The surface that the binder covered on ribosomal RNA small subunit methyltransferase E from Campylobacterales was mostly helical and rich in lysine and arginine, with hydrophobic and amide side chains among them. All structures and effects on binding described here were computed from models of the complex, and none was measured.

Target sequence: MQFVYSSEASLETIKVEGDIYKYLFKARREKIGSTVFFRNLKNNFIYSYEIFDISKKDANLRLIKKEEKIVEANNKLHIIWAIVDPKTIEKQLPYLNEIGVDKITFFYADYSQKNFKLNIEKFEKILINSSQQCGRSSIIKLEIIASLDEVLTSYKDSFVFNFSNNHINDKKDIKSIIVGCEGGFSPKELEKFTEEKTVGINSNLILRSETAVTTIAAKLIV

Starting design, a 64-residue minibinder: SREIAFMMLYYELMRRNPGVRNMDQLEKAARDFVKDFTDPDDEEDRKFARDLFQAFKDLYRYFN

A model of the two together, with the target as the first chain:
Amino acid sequence: MQFVYSSEASLETIKVEGDIYKYLFKARREKIGSTVFFRNLKNNFIYSYEIFDISKKDANLRLIKKEEKIVEANNKLHIIWAIVDPKTIEKQLPYLNEIGVDKITFFYADYSQKNFKLNIEKFEKILINSSQQCGRSSIIKLEIIASLDEVLTSYKDSFVFNFSNNHINDKKDIKSIIVGCEGGFSPKELEKFTEEKTVGINSNLILRSETAVTTIAAKLIV
Amino acid sequence: SREIAFMMLYYELMRRNPGVRNMDQLEKAARDFVKDFTDPDDEEDRKFARDLFQAFKDLYRYFN
Repeated sequence: MQFVYSSEASLETIKVEGDIYKYLFKARREKIGSTVFFRNLKNNFIYSYEIFDISKKDANLRLIKKEEKIVEANNKLHIIWAIVDPKTIEKQLPYLNEIGVDKITFFYADYSQKNFKLNIEKFEKILINSSQQCGRSSIIKLEIIASLDEVLTSYKDSFVFNFSNNHINDKKDIKSIIVGCEGGFSPKELEKFTEEKTVGINSNLILRSETAVTTIAAKLIV
Repeated sequence: SREIAFMMLYYELMRRNPGVRNMDQLEKAARDFVKDFTDPDDEEDRKFARDLFQAFKDLYRYFN
């Protein structure tokens, strides 16, 4: 069920104005008596609002129903993703959000470009828009950690995605998984991984980093 | 925020125009879309129309 994000969702009355007014009343052409669904994304409630007046520049809506409705993937997956081009990340975030990834931790791997700067606020806006479209009751949680060493300290039980005879489909309890950037892992990074915690896919094809992340998410969540 | 609203409008444009394959087709669809719900005699609407049209081009380049 699609919804509109509003931090004011839960209030008895909401005034809609500005760009959201233009979306609802000019583009979507909602009318008096129509119901619009809102979430604030701070709780699991979906709020039904009825439009009860429309003026030239704003409209007033009143709350008619409140329902706790969790729309999440059944399996929680944490992806620990070596930083790649931010534009690549931004393009992939809606797909990962729809699949239902729980959390993404970004880190600078040895072969990550150090001049890449992540804009978490922008990522959150992309995720909010994705959730509005797909009906997810949350967004992916986002985190940045400086290095692989710090990642391994914080997430000791994480698997790593690489070439391996251990196939990802044979592991039912992967809760977190480290994925490399386009250049892969350095020899020094590879020394830090154990064969027992390394998983791969049954394919001879080389995947781009964002393809690998999306494939992993699909196999472990869906 | 304006960014979220403009992305919502972009998805509505693309949903209504599944045949768009290039920038020229995008611009034609965007002009028709924006014209359909803005008053050319209203200064605030003209500014909104210009900002939205530019955002549609930027978003199309970004995703394609």

The binder's first helix supplied most of the contacts, and its second and third helices added others. Each round tested a substitution against the current lead, the best design up to that point.

In the first round, predicted affinity after p.Met8Thr stood below that of the starting design, which remained the current lead. Binder Met8, in the first helix, had nestled against target Val4, Tyr23 and Gln132, whereas the variant could not be placed reliably on the target. A short, branched threonine probably could not fill the space that methionine had occupied.

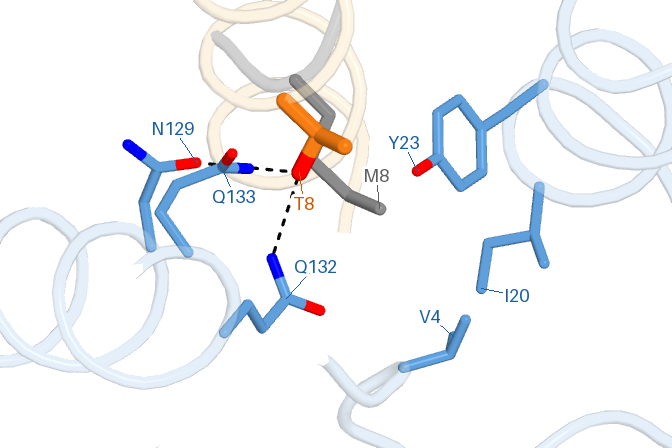
The p.Met8Thr site, with the old side chain in gray, the new one in orange, and target Val4, Ile20, Tyr23, Asn129, Gln132 and Gln133 in blue. Here and below, any dashes link polar atoms that lie close in one sampled model; a bond that most other predictions lack is treated as absent in the text.

With p.Asp36Glu in its second helix, the binder was predicted to be on par with the current lead, and the substitution was not kept. Both acids formed a salt bridge with target Arg29, suggesting that this pairing tolerated either length. Elsewhere, binder Tyr11 lost its packing against target Asn129.

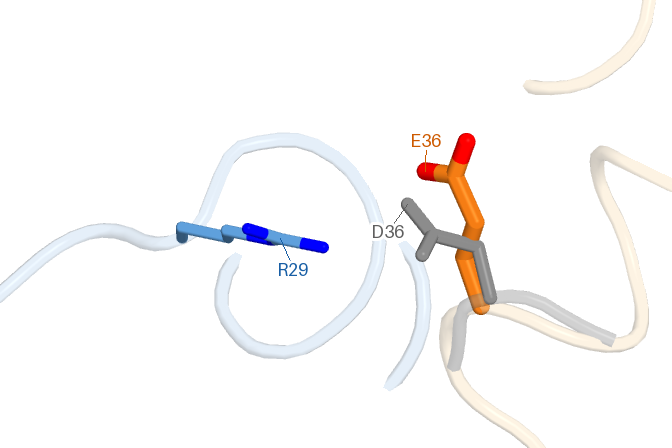
The p.Asp36Glu substitution beside target Arg29.

What p.Arg2Asn produced was far weaker predicted binding, and it was discarded. Binder Arg2, near the start of the first helix, had rested against target Asp19 and formed a salt bridge with it. The variant yielded no dependable bound arrangement, plausibly because asparagine lacked both the charge and the reach for that pairing.

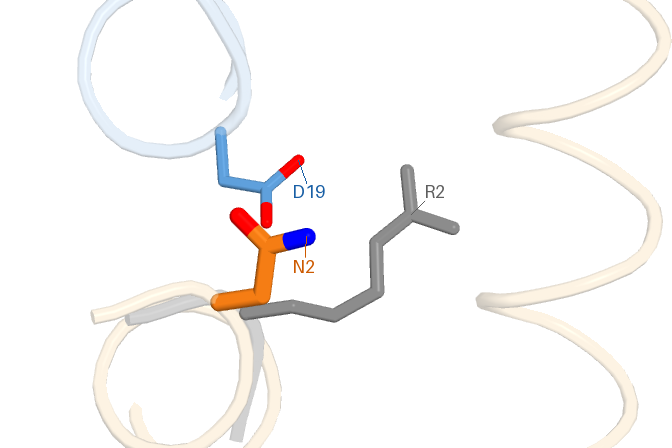
The p.Arg2Asn substitution with target Asp19.

For variant p.Glu12Asp, computed affinity was lower than for the current lead, which stayed in place. Binder Glu12, in the first helix, had only grazed target Arg28. The variant's position on the target was uncertain, and so marginal an original contact did not explain the decline.

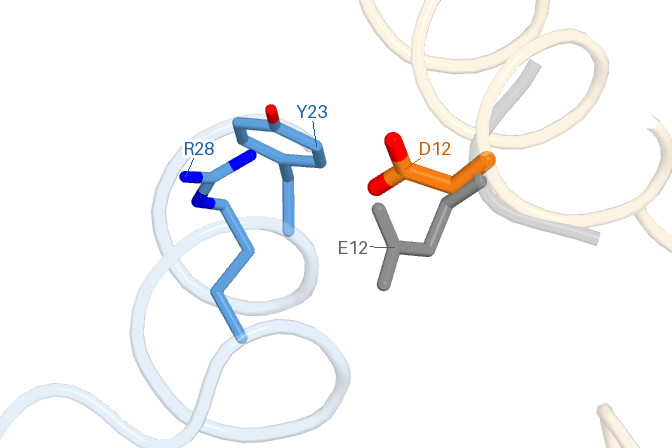
The p.Glu12Asp site with target Tyr23 and Arg28.

Compared with the current lead, p.Tyr11Asp produced far tighter predicted binding and was carried forward. Binder Tyr11, in the first helix, had lain against target Asn129 and Gln133, and aspartate instead formed a hydrogen bond to Asn129. A compact polar group may have suited this amide-lined patch better than a bulky ring. Elsewhere, binder Met8 gained contact with target Ile20, and binder Asp42 paired with target Lys57. Less favorably, binder Arg15 approached the similarly charged target Arg28, and binder Asp36 lost its salt bridge to target Arg29.

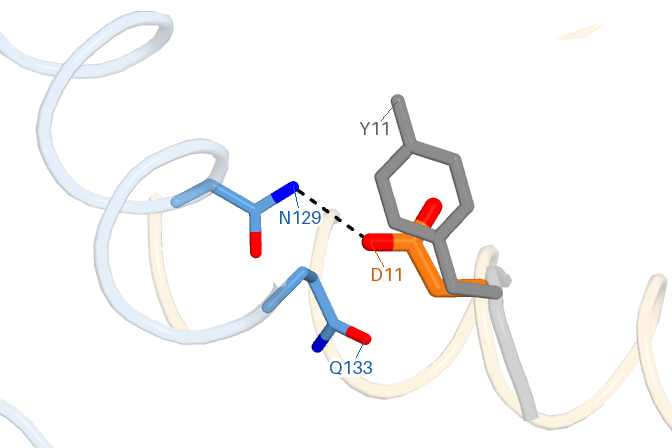
The p.Tyr11Asp substitution with target Asn129 and Gln133.

Judged against this new lead, the p.Asp11Glu variant's modelled hold on the target was far looser, so aspartate stayed. Glutamate kept the hydrogen bond to target Asn129 and both bonded to and leaned on target Gln133, while binder Phe63 lost contact with target Lys91. The richer local contacts did not account for the result, although the longer side chain may have shifted how the binder sat.

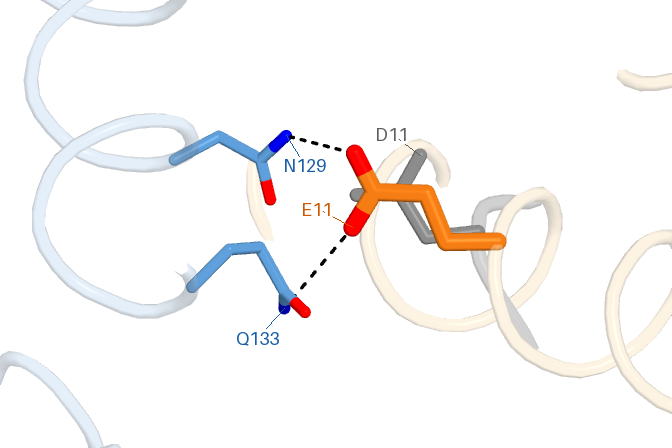
The p.Asp11Glu substitution with target Asn129 and Gln133.

Predicted affinity after p.Arg2Tyr fell far below that of the current lead, and the variant was dropped. The salt bridge to target Asp19 disappeared, and tyrosine lay against target Lys122 instead. Binder Phe6 now met Asp19, and binder Glu3 stopped packing against target Lys125, suggesting that the first helix had moved once its charged anchor was gone.

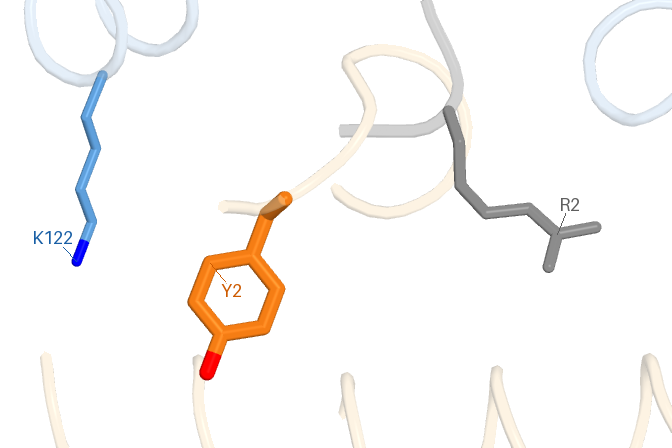
The p.Arg2Tyr site with target Lys122, the old binder superimposed on the new pose.

In the next round, p.Tyr62Leu in the third helix gave a design predicted to bind better, which became the current lead. Binder Tyr62 had touched target Lys87, Glu90 and Lys122, with hydrogen bonds to Glu90 and Lys122. Leucine retained packing against Glu90, and neighboring binder Phe63 gained contact with target Pro94. The smaller residue may have let this end of the helix settle closer, outweighing the lost hydrogen bonds.

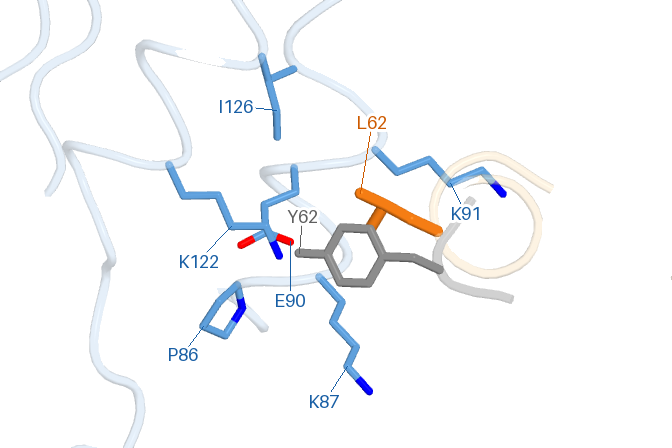
The p.Tyr62Leu substitution among target Pro86, Lys87, Glu90, Lys91, Lys122 and Ile126.

What p.Met7Phe produced was weaker computed binding, so methionine was retained. Both side chains reached from the first helix to target Lys125, Ile126 and Asn129. Binder Asp11 gained a hydrogen bond to target Gln133, but binder Met8 parted from target Val4. The rigid ring may have disturbed nearby packing that flexible methionine allowed.

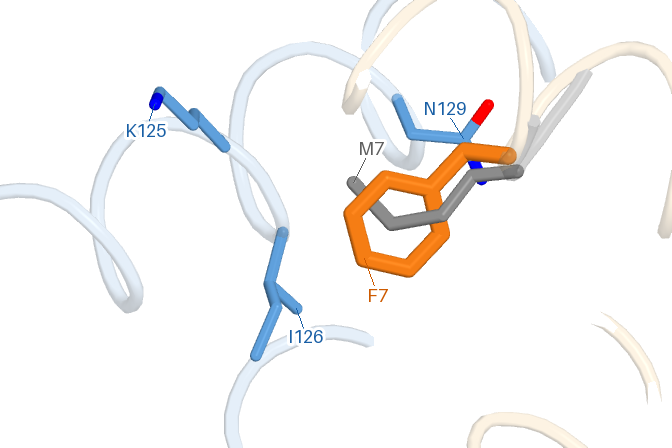
The p.Met7Phe site with target Lys125, Ile126 and Asn129.

For variant p.Glu3Arg, predicted affinity was similar to that of the current lead, which was kept. Binder Glu3, in the first helix, had formed a salt bridge with target Lys125. Arginine lay along target Lys122 and Lys125, with its positive charge near that of Lys122, and binder Ser1 also reached Lys125. Added packing may have offset the poorer charge match.

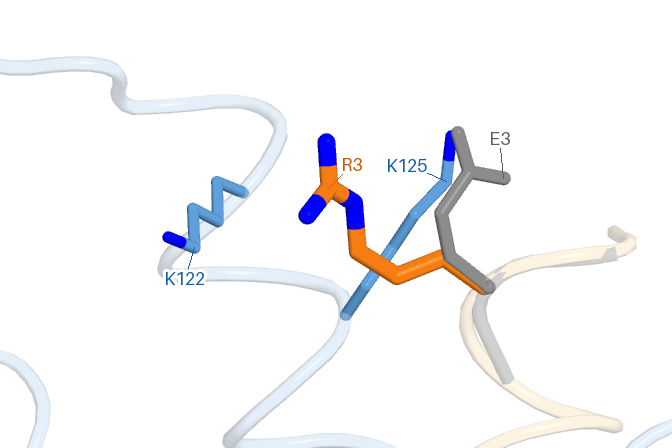
The p.Glu3Arg substitution with target Lys122 and Lys125.

Compared with the current lead, p.Asp11Asn produced equivalent modelled binding and was not adopted. Like aspartate in the current lead, asparagine hydrogen-bonded to target Asn129 and rested on target Gln133, although binder Arg2 lost its packing against target Asp19. Taken with the tyrosine and glutamate results, this suggested that a short polar side chain mattered more here than negative charge.

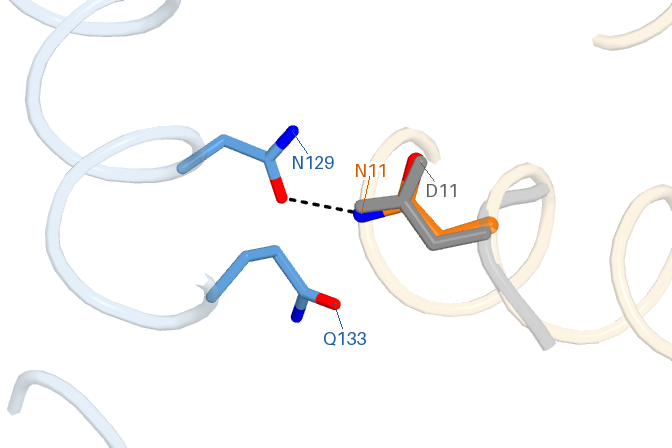
The p.Asp11Asn substitution with target Asn129 and Gln133.

Judged against the current lead, the p.Leu9Phe variant's predicted hold was firmer, and the substitution was carried forward. Binder Leu9, in the first helix, had contacted only target Tyr23, whereas phenylalanine spanned target Lys22, Tyr23 and Ala27. The broader ring probably buried more nonpolar surface, enough to outweigh the loss of a salt bridge between binder Asp45 and target Lys22.

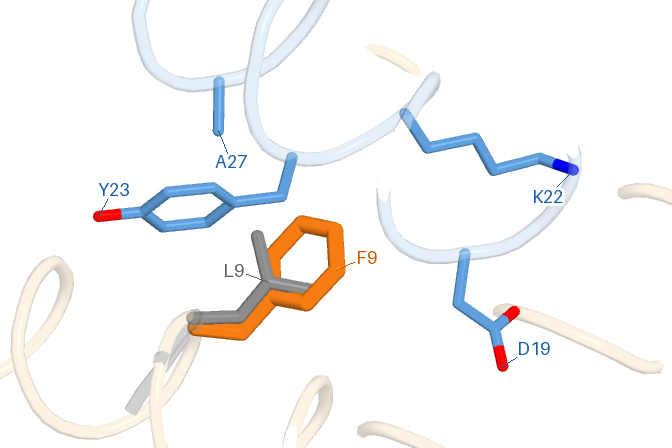
The p.Leu9Phe site with target Asp19, Lys22, Tyr23 and Ala27.

Computed affinity after p.Glu12Asp, now tested on the updated design, stood level with that of the current lead, and glutamate was retained. Binder Glu12 had merely brushed target Tyr23 and Arg28, while aspartate packed against Tyr23 and formed a salt bridge with Arg28. Binder Ala5 also met target Ile20, and binder Asp36 made a backbone hydrogen bond with target Arg29. These contacts brought no net gain, but the contrast with the earlier round suggested that the substitution's effect depended on the rest of the binder.

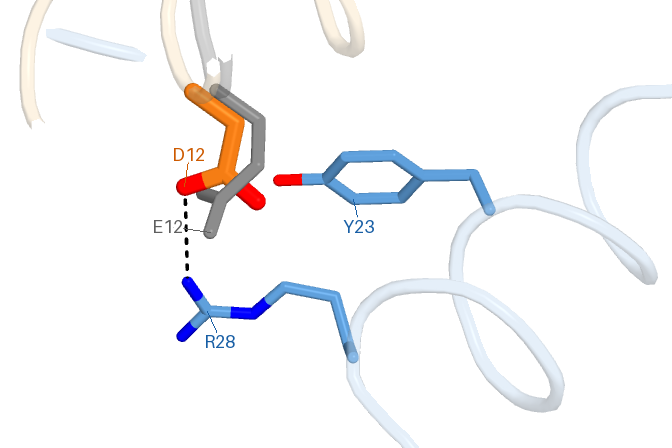
The p.Glu12Asp substitution in the updated design, with target Tyr23 and Arg28.

With p.Arg2His, the design was expected to be a poorer binder than the current lead and was set aside. Histidine scarcely reached target Asp19, with which arginine had formed a salt bridge. Like asparagine and tyrosine, it presumably could not stand in for a long, reliably positive side chain.

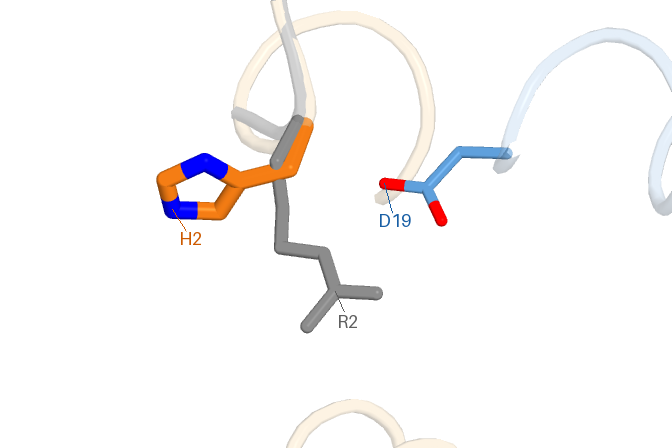
The p.Arg2His substitution with target Asp19.

What p.Glu44Ser produced was essentially unaltered predicted binding, and the current lead stayed. Binder Glu44, in the third helix, had formed a salt bridge with target Lys57, whereas serine made no lasting contact with the target. That pairing with a loop residue apparently contributed little.

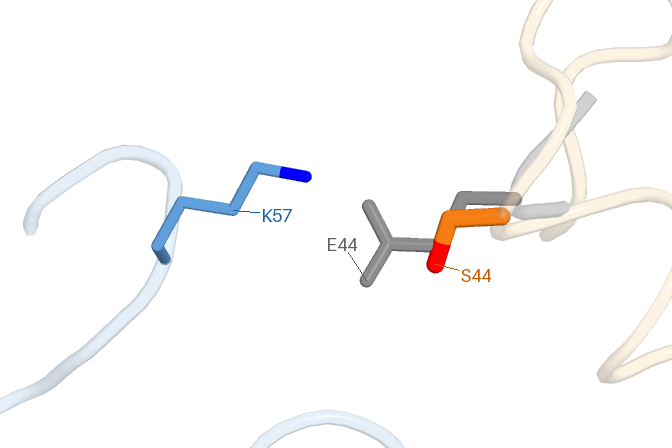
The p.Glu44Ser substitution with target Lys57.

The best design overall was p.Leu9Phe/p.Tyr11Asp/p.Tyr62Leu. Its interface was modelled with confidence, and it was predicted to bind far better than the starting design.

Final sequence: SREIAFMMFYDELMRRNPGVRNMDQLEKAARDFVKDFTDPDDEEDRKFARDLFQAFKDLYRLFN

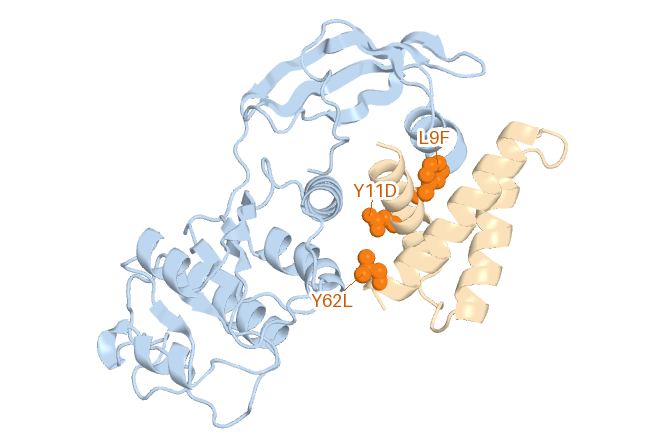
The whole final complex, with the target in pale blue, the binder in pale orange, and the side chains that differ from the start as orange spheres.

For this target, the predictions favored an interface carried mainly by the binder's first helix. They preferred arginine at binder position 2 to pair with target Asp19, flexible methionines at positions 7 and 8 to pack around target Ile126 and Tyr23 respectively, and an aromatic ring at position 9 across target Lys22, Tyr23 and Ala27. Binder position 11 did best with a short hydrogen-bonding residue, aspartate or asparagine, facing target Asn129. In the third helix, leucine was favored over tyrosine at position 62, with binder Phe63 lying against target Lys91 and Pro94. Binder positions 3, 36 and 44 tolerated the substitutions tried, so salt bridges did not all appear equally valuable. The predictions argued against replacing binder Arg2 with an uncharged residue, and against phenylalanine at position 7, threonine at position 8, and the larger glutamate or tyrosine at position 11, while aspartate at position 12 was at best neutral.